The target is a MerR family transcriptional regulator from Gammaproteobacteria. Its binding site consists of two helical stretches and the short loop between them, forming a leucine-rich surface bordered by charged side chains.

Target sequence: MVKSETRIEGVVMDEGFVVTLAELTQLCGSSGRTLQLLVGEGVLRPRAGGAPGEWRFDGVAVQRARRALRLRHDLELNLSGTALALDLLDELEALRERIRALEHQLGTLGGRDRG

The starting design is a 67-residue minibinder: MSYASLAGIVALMRVAYLYKEGLVSEEEVEIVMDAFVQSLIEDGESPEEAERMVDRAERVLFREITQ

Predicted structure:
Amino acid sequence: MVKSETRIEGVVMDEGFVVTLAELTQLCGSSGRTLQLLVGEGVLRPRAGGAPGEWRFDGVAVQRARRALRLRHDLELNLSGTALALDLLDELEALRERIRALEHQLGTLGGRDRG
Amino acid sequence: MSYASLAGIVALMRVAYLYKEGLVSEEEVEIVMDAFVQSLIEDGESPEEAERMVDRAERVLFREITQ
Repeated sequence: MVKSETRIEGVVMDEGFVVTLAELTQLCGSSGRTLQLLVGEGVLRPRAGGAPGEWRFDGVAVQRARRALRLRHDLELNLSGTALALDLLDELEALRERIRALEHQLGTLGGRDRG
Repeated sequence: MSYASLAGIVALMRVAYLYKEGLVSEEEVEIVMDAFVQSLIEDGESPEEAERMVDRAERVLFREITQ
């Protein structure tokens, strides 16, 4: 039974889910130019590589690219506005995590859980 | 994309987050949405288009934050 997985076997990609720019364009239904501009805006950060043909993107970057493109379309933003929106969403999530951590700490101090 | 549109999106992100956390009521969400609509109208959008834009932004941003 021949599997498409076999074609990837020559590259250790299946454990890290690493894709090239070309593969990212296929996964996102976008152009390489648009994705390069997202890298330039700081929305996407390649795992490694200097030139675009050498870039590799992990699963986090794939999800972020899909989210960026969806937001850009749905909110009718330009690329700079999309980058700002994503930065703000990142900040809100970070603040949420800090609040949850503090609430947990206060709960352990104030309520001292029974073992 | 206008400055009013971006600013309204930012405000709506904030209130959507607070609403999800139980820190504000639907009334506060509506106040922000109404302000966003008004700022778009002042920026030149028709009232109907402004309401459409804000309704869409609300749905999108609530989805993004609640995921």

All structures and outcomes described here are computational predictions, and none has been checked by experiment.

The binder faces the site with helices 1 and 3. Its Leu6, Ile9, Val10, Met13, Tyr17, Val60 and Ile65 lie against target leucines, while its Glu21, Arg56 and Glu64 form salt bridges. Mutations always refer to the binder. Each candidate is made from, and compared with, the baseline, meaning the best design so far.

## Candidate 1: Positions 14, 17 and 64

Arg14Leu/Tyr17Phe/Glu64Tyr is expected to be a much weaker binder than the starting design. In the baseline, binder Arg14 has no steady partner, Tyr17 rests on target Leu92 and Arg96, and Glu64 forms salt bridges with target Arg67 and Arg70. The variant cannot be placed reliably on the target, so its contacts are unknown. Losing the salt bridges is a plausible cause, but simultaneous mutations do not allow blame to be assigned.

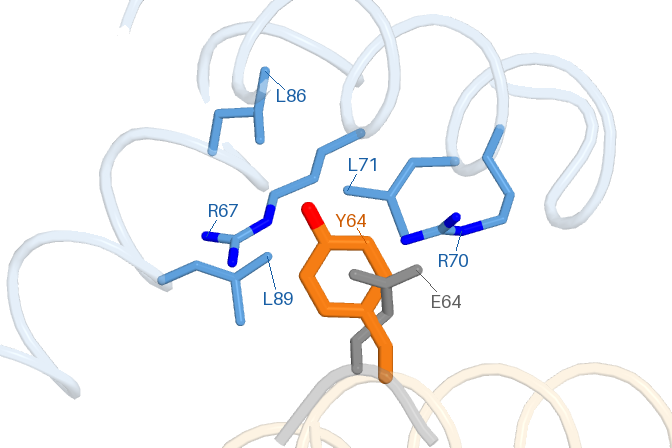
Glu64Tyr, with the old side chain in gray, the new one in orange, and target Arg67, Arg70, Leu71, Leu86 and Leu89 in blue. The close-ups each come from a single predicted structure, whose polar contacts are dashed; only those that persist from model to model count as bonds in the text.

## Candidate 2: Position 60

Val60Ile brings a large predicted loss. The valine, on helix 3, sits against target Asp74 and Leu75, whereas the isoleucine variant has no dependable binding arrangement. Isoleucine keeps valine's branched, nonpolar character and adds just one carbon, which suggests that there is little spare room here.

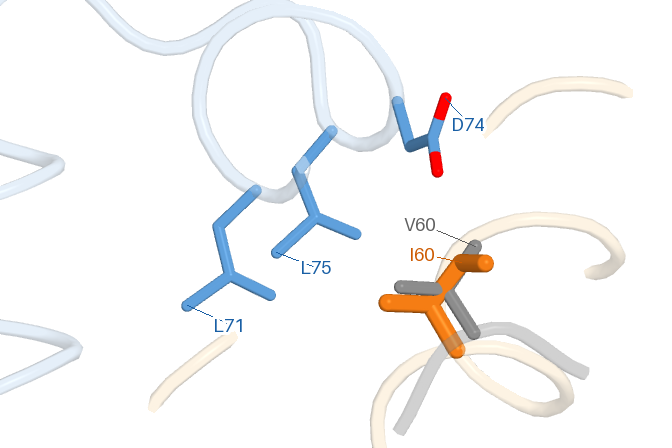
Val60Ile beside target Leu71, Asp74 and Leu75.

## Candidate 3: Position 64

With Glu64Ala, predicted affinity decreases sharply. The glutamate both pairs with target Arg67 and Arg70 and leans on target Leu71. Alanine has neither its charge nor its reach, and the variant's placement is uncertain. This single mutation shows that the position matters, without separating charge from size.

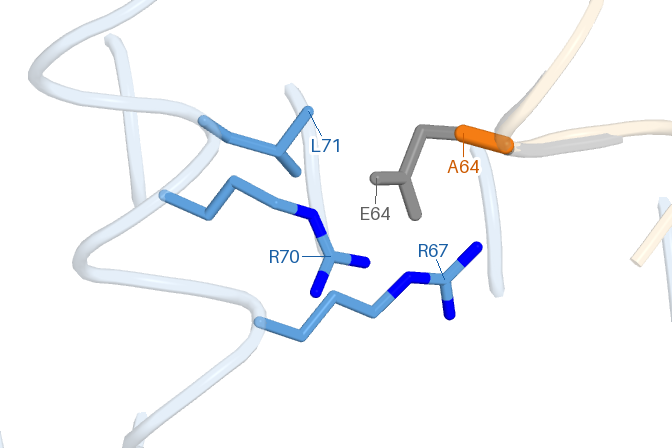
Glu64Ala overlaid on the baseline pose, with target Arg67, Arg70 and Leu71.

## Candidate 4: Positions 1, 6 and 64

The modelled interaction gets much weaker with Met1Ser/Leu6Ile/Glu64Gln. Binder Met1 originally touches target Leu77, and binder Leu6 touches target Leu84; no trustworthy contacts emerge for the variant. Glutamine has glutamate's shape without its charge, so it cannot preserve the salt bridges. The shorter serine and differently branched isoleucine may also contribute.

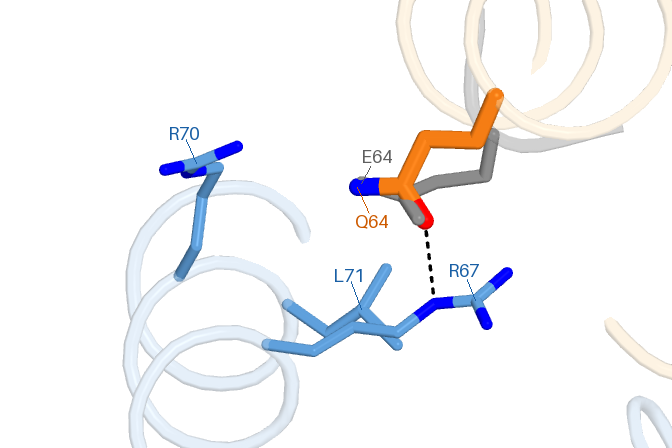
Glu64Gln near target Arg67, Arg70 and Leu71.

## Candidate 5: Position 64

Glu64Met gives a large predicted loss. Methionine is long and flexible enough that it could, in principle, replace glutamate's contact with target Leu71, yet no convincing complex results. Length alone therefore seems insufficient, pointing to the negative charge beside the target arginines.

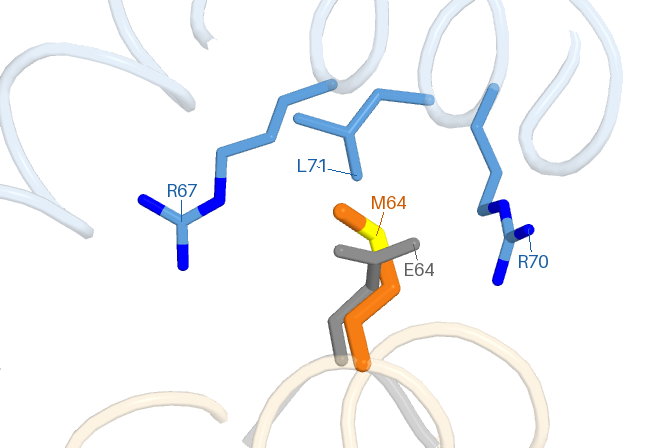
Glu64Met with target Arg67, Arg70 and Leu71.

## Candidate 6: Positions 9, 52 and 61

Ile9Gly/Arg52Lys/Leu61Lys is expected to bind far more weakly. Target Leu75 is contacted by binder Ile9 and grazed by binder Leu61, while binder Arg52 has no steady contact. The new arrangement is unresolved. Glycine removes a nonpolar side chain and tends to loosen helices, and lysine at 61 puts a charge near a leucine, so either could be responsible.

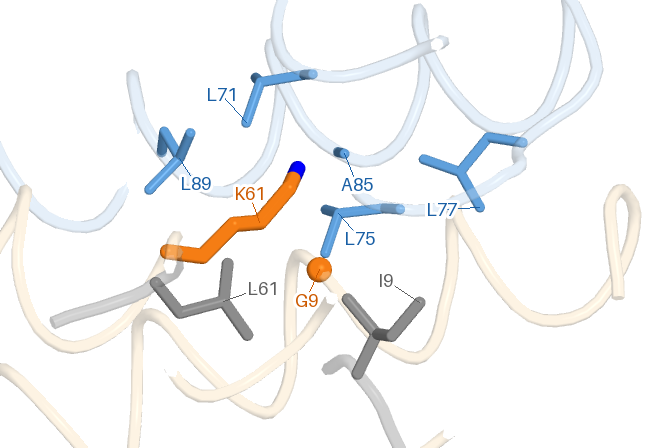
Ile9Gly/Leu61Lys superimposed on the baseline pose, with target Leu71, Leu75, Leu77, Ala85 and Leu89.

## Candidate 7: Position 64

Glu64Tyr alone lowers predicted affinity steeply. A bulky, neutral ring replaces the partner of target Arg67 and Arg70, and the binder no longer has a well-defined placement. This mutation is enough to produce a loss like that of candidate 1, leaving the effects of that candidate's other mutations open.

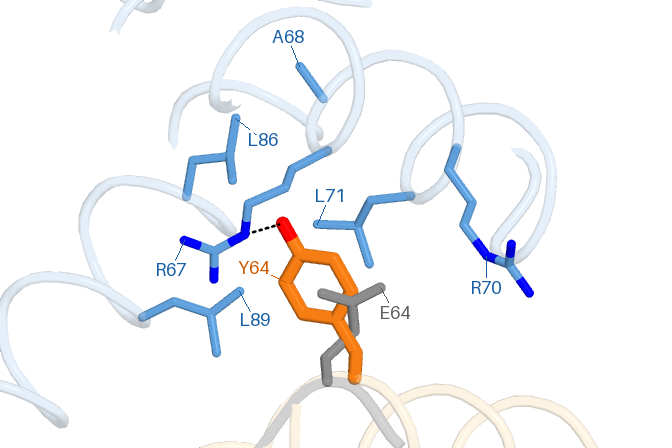
Glu64Tyr among target Arg67, Ala68, Arg70, Leu71, Leu86 and Leu89.

## Candidate 8: Position 21

Glu21Pro makes the modelled interaction much weaker. The glutamate, on helix 1, forms a salt bridge with target Arg96; the variant's contacts cannot be assigned. Proline removes the charge and also lacks the backbone hydrogen-bond donor that a helix uses, so the loss could reflect a missing salt bridge, a distorted helix or both.

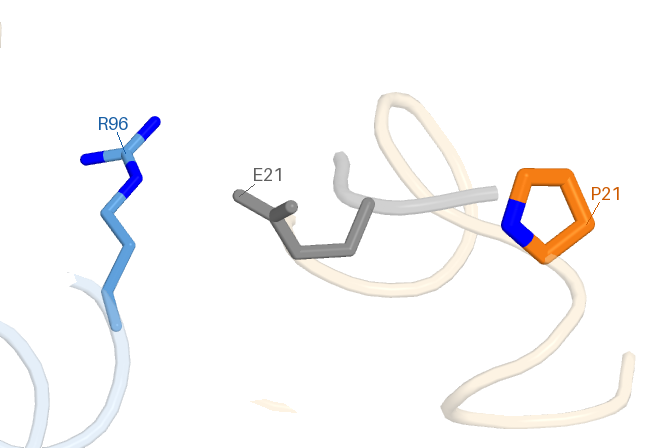
Glu21Pro overlaid on the baseline pose, beside target Arg96.

## Candidate 9: Positions 13, 17 and 57

Predicted affinity decreases with Met13Phe/Tyr17Trp/Ala57Ile. In the baseline, binder Met13 nestles among target Ala85, Leu88 and Leu89, binder Tyr17 meets target Leu92 and Arg96, and binder Ala57 just reaches target Leu75. Every replacement is bulkier, so crowding is possible, but the variant's structure is too uncertain to confirm it.

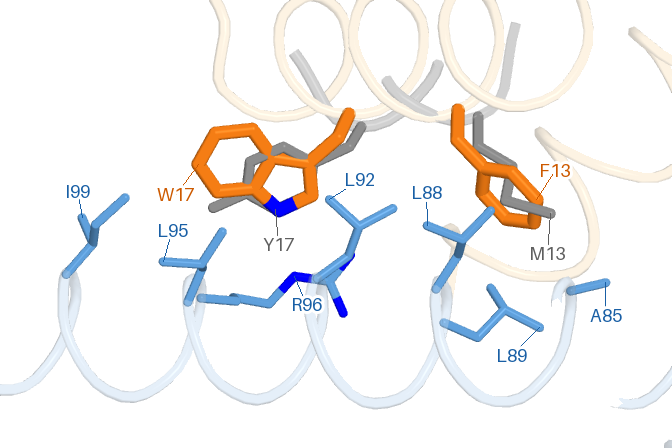
Met13Phe/Tyr17Trp facing target Ala85, Leu88, Leu89, Leu92, Leu95, Arg96 and Ile99.

## Candidate 10: Position 65

Ile65Leu brings a large predicted gain and replaces the starting design as the baseline. Isoleucine at this helix 3 position contacts target Leu89. Leucine keeps that contact, reaches target Leu92, and makes a backbone hydrogen bond to target Arg96. The two side chains are isomers, so shape probably matters: leucine branches farther from the backbone and suits helices better. The gain comes despite binder Glu49 approaching the similarly charged target Glu76.

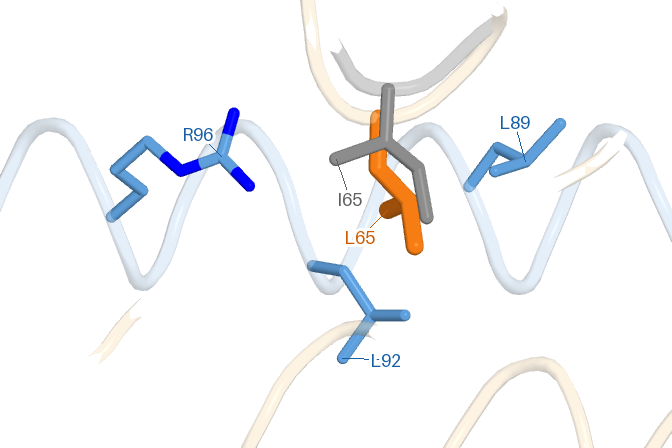
Ile65Leu with target Leu89, Leu92 and Arg96.

## Candidate 11: Positions 12, 13 and 64

Leu12Ala/Met13Leu/Glu64Tyr is expected to be a much weaker binder than the new baseline. Binder Leu12 has no steady target contact, but binder Met13 spans target Ala85, Leu88, Leu89 and Leu92, and binder Glu64 retains its salt bridges. No reliable complex emerges after mutation. Glu64Tyr, already damaging alone, is the likely cause, so little can be concluded about leucine at 13.

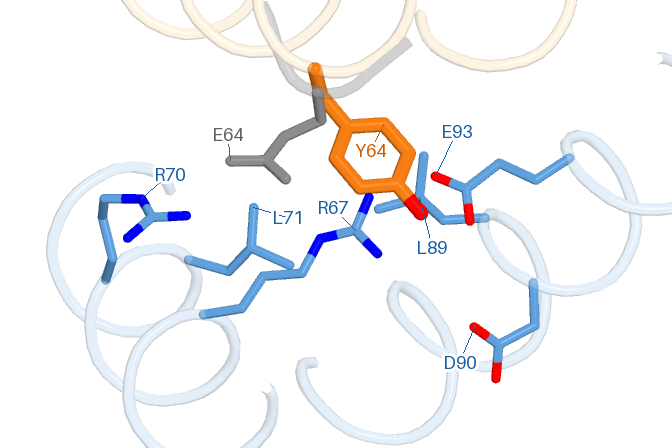
Glu64Tyr laid over the baseline pose, with target Arg67, Arg70, Leu71, Leu89, Asp90 and Glu93.

## Candidate 12: Position 56

Arg56Gln leaves predicted affinity essentially unchanged and is not carried forward. Although the arginine pairs with target Glu76 in the starting design, in this baseline it only brushes target His73 and Asp74. Glutamine likewise skims Asp74, so there appears to be little to lose or gain.

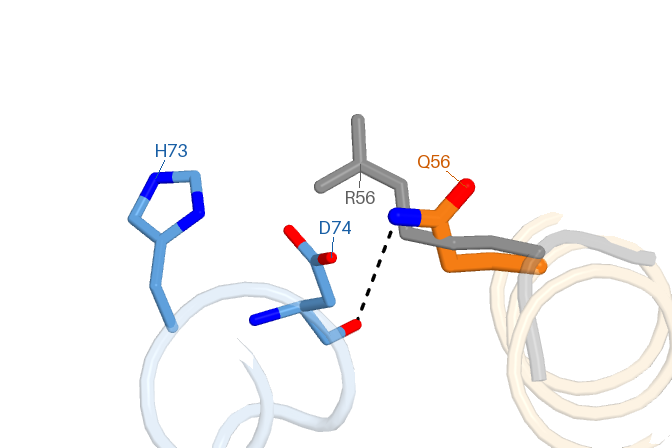
Arg56Gln beside target His73 and Asp74.

## Candidate 13: Position 17

With Tyr17Phe, the modelled interaction gets stronger, and the mutation joins Ile65Leu in the baseline. The tyrosine contacts only target Leu92 at this stage, whereas phenylalanine covers target Leu92, Leu95 and Arg96. Removing the hydroxyl probably lets the ring settle better on this largely nonpolar patch. Elsewhere, binder Met1 gains contact with target Gly81, while target Glu76 loses both its unfavorable proximity to binder Glu49 and a salt bridge with binder Arg52. Tyr17Phe also appears in candidate 1, illustrating how a combination can hide a useful mutation.

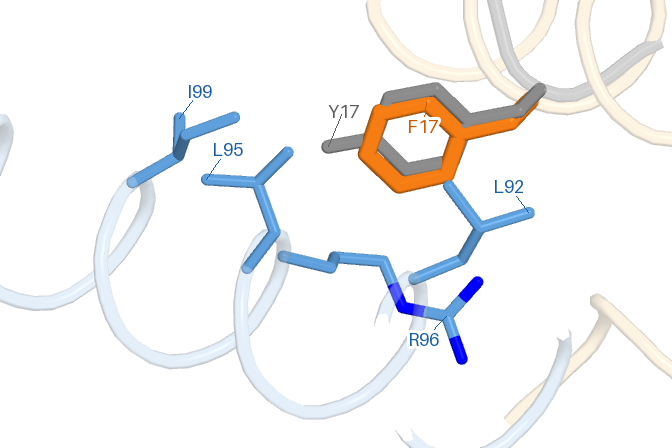
Tyr17Phe against target Leu92, Leu95, Arg96 and Ile99.

## Candidate 14: Position 6

Leu6Tyr causes a large predicted loss. Like leucine, tyrosine touches target Leu84, and it also contacts target Gly81 and hydrogen-bonds to its backbone. However, binder Met1 loses target Gly81, and binder Ile9 loses target Leu75. The larger ring may be displacing its neighbors, at a cost that a new hydrogen bond does not repay.

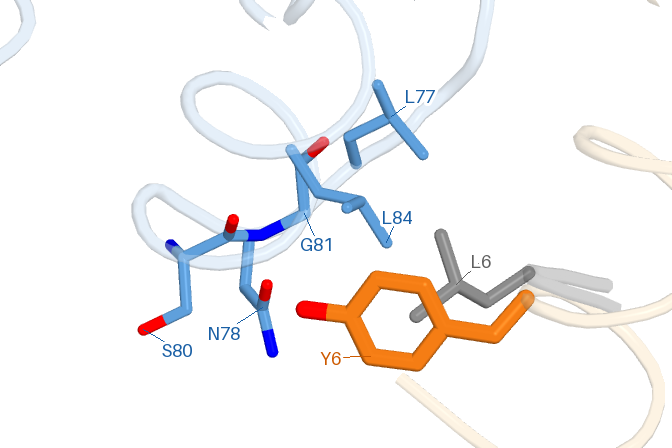
Leu6Tyr near target Leu77, Asn78, Ser80, Gly81 and Leu84.

## Candidate 15: Position 6

Leu6Gln is expected to be a weaker binder. Glutamine preserves the contact with target Leu84, but binder Met1 again loses target Gly81, while binder Arg56 gains packing and a salt bridge with target Asp74. A polar amide is probably a poorer partner for the target leucine. Together with the tyrosine result, this suggests a preference for a medium-sized nonpolar side chain.

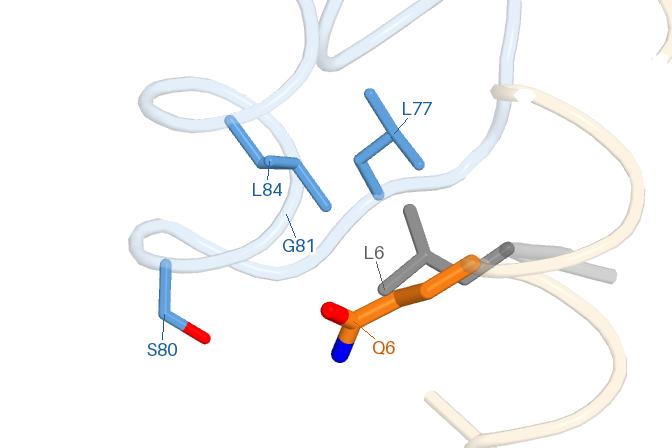
Leu6Gln with target Leu77, Ser80, Gly81 and Leu84.

## Candidate 16: Positions 5, 20 and 51

Predicted affinity increases with Ser5Tyr/Lys20Leu/Glu51Gln, and all three mutations enter the baseline. Binder Ser5, on helix 1, has no steady partner, whereas tyrosine lies against target Leu77 and hydrogen-bonds to the backbone of target Leu75. Binder positions 20 and 51 make no consistent target contact before or after. Tyr5 is thus the likeliest contributor, although it is not tested alone. The gain survives lost contacts between binder Met1 and target Gly81, and between binder Leu65 and target Leu92.

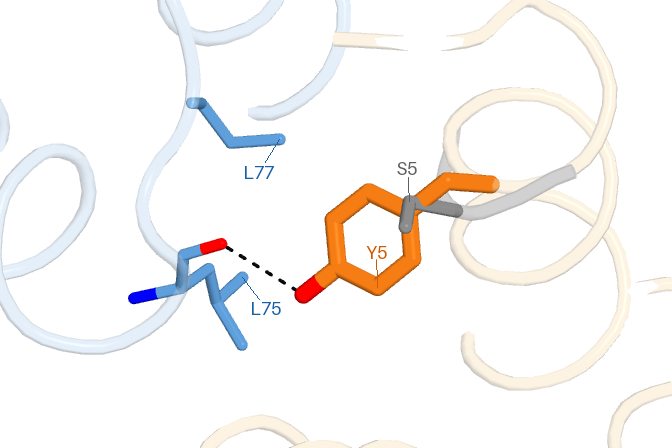
Ser5Tyr beside target Leu75 and Leu77.

## Candidate 17: Positions 17, 64 and 65

The modelled interaction gets far weaker with Phe17Tyr/Glu64Tyr/Leu65Phe. Binder Tyr17 keeps target Leu92 and Leu95 but loses Arg96, while binder Phe65 adds packing against target Leu92 and Arg96. Binder Tyr64 retains only target Leu71, giving up target Leu89, both salt bridges and a backbone hydrogen bond to target Arg67. Elsewhere, binder Val10 gains target Leu84 and binder Met13 loses target Leu92. Given the earlier results at position 64, the missing charge probably dominates.

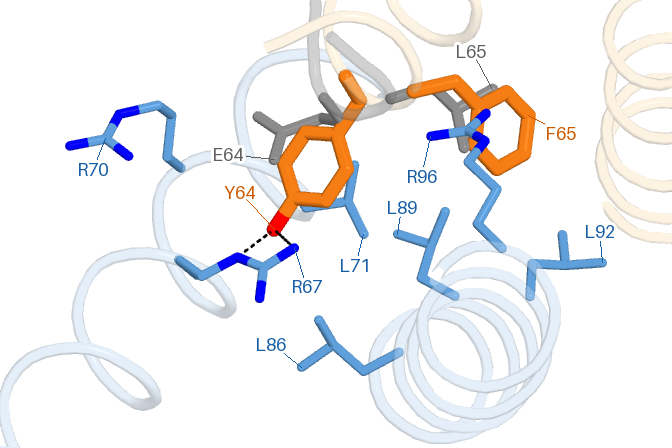
Glu64Tyr/Leu65Phe with target Arg67, Arg70, Leu71, Leu86, Leu89, Leu92 and Arg96.

## The resulting design

The best design overall is candidate 16, which carries Ser5Tyr/Tyr17Phe/Lys20Leu/Glu51Gln/Ile65Leu. Its interface is modelled with confidence, and it is expected to be a much stronger binder than the starting design.

Final sequence: MSYAYLAGIVALMRVAFLYLEGLVSEEEVEIVMDAFVQSLIEDGESPEEAQRMVDRAERVLFRELTQ

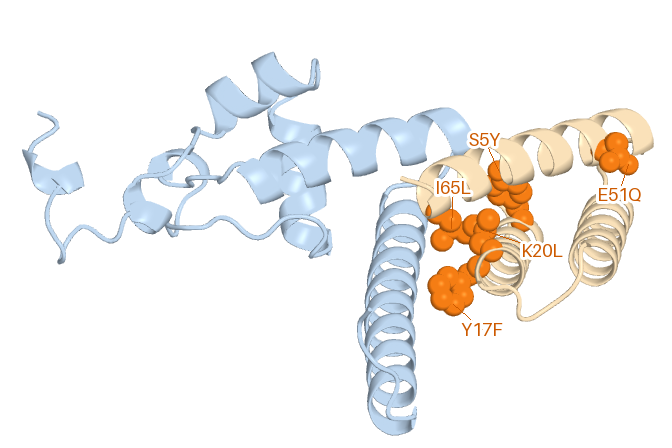
The whole final complex, with the target in pale blue, the binder in pale orange, and side chains that differ from the start as orange spheres.

## What this target wants

The predictions favor a closely fitted nonpolar surface against the target's leucines, supplied by binder Leu6, Ile9, Val10, Met13 and Phe17 on helix 1, and Val60 and Leu65 on helix 3. Single mutations support leucine over isoleucine at 65, phenylalanine over tyrosine at 17, valine over isoleucine at 60, and leucine over tyrosine or glutamine at 6. Tyrosine at 5 appears to extend the interface along the target's loop, although evidence for binder positions 5, 9 and 13 comes only from contacts and combined mutations.

Around that surface, the predictions favor acidic partners for the target's arginines: binder Glu64 for target Arg67 and Arg70, and binder Glu21 for target Arg96. Binder position 56 seems more forgiving, as it tolerates glutamine. The models argue against neutral replacements at 64, proline at 21, extra bulk at 60, and a large or polar side chain at 6.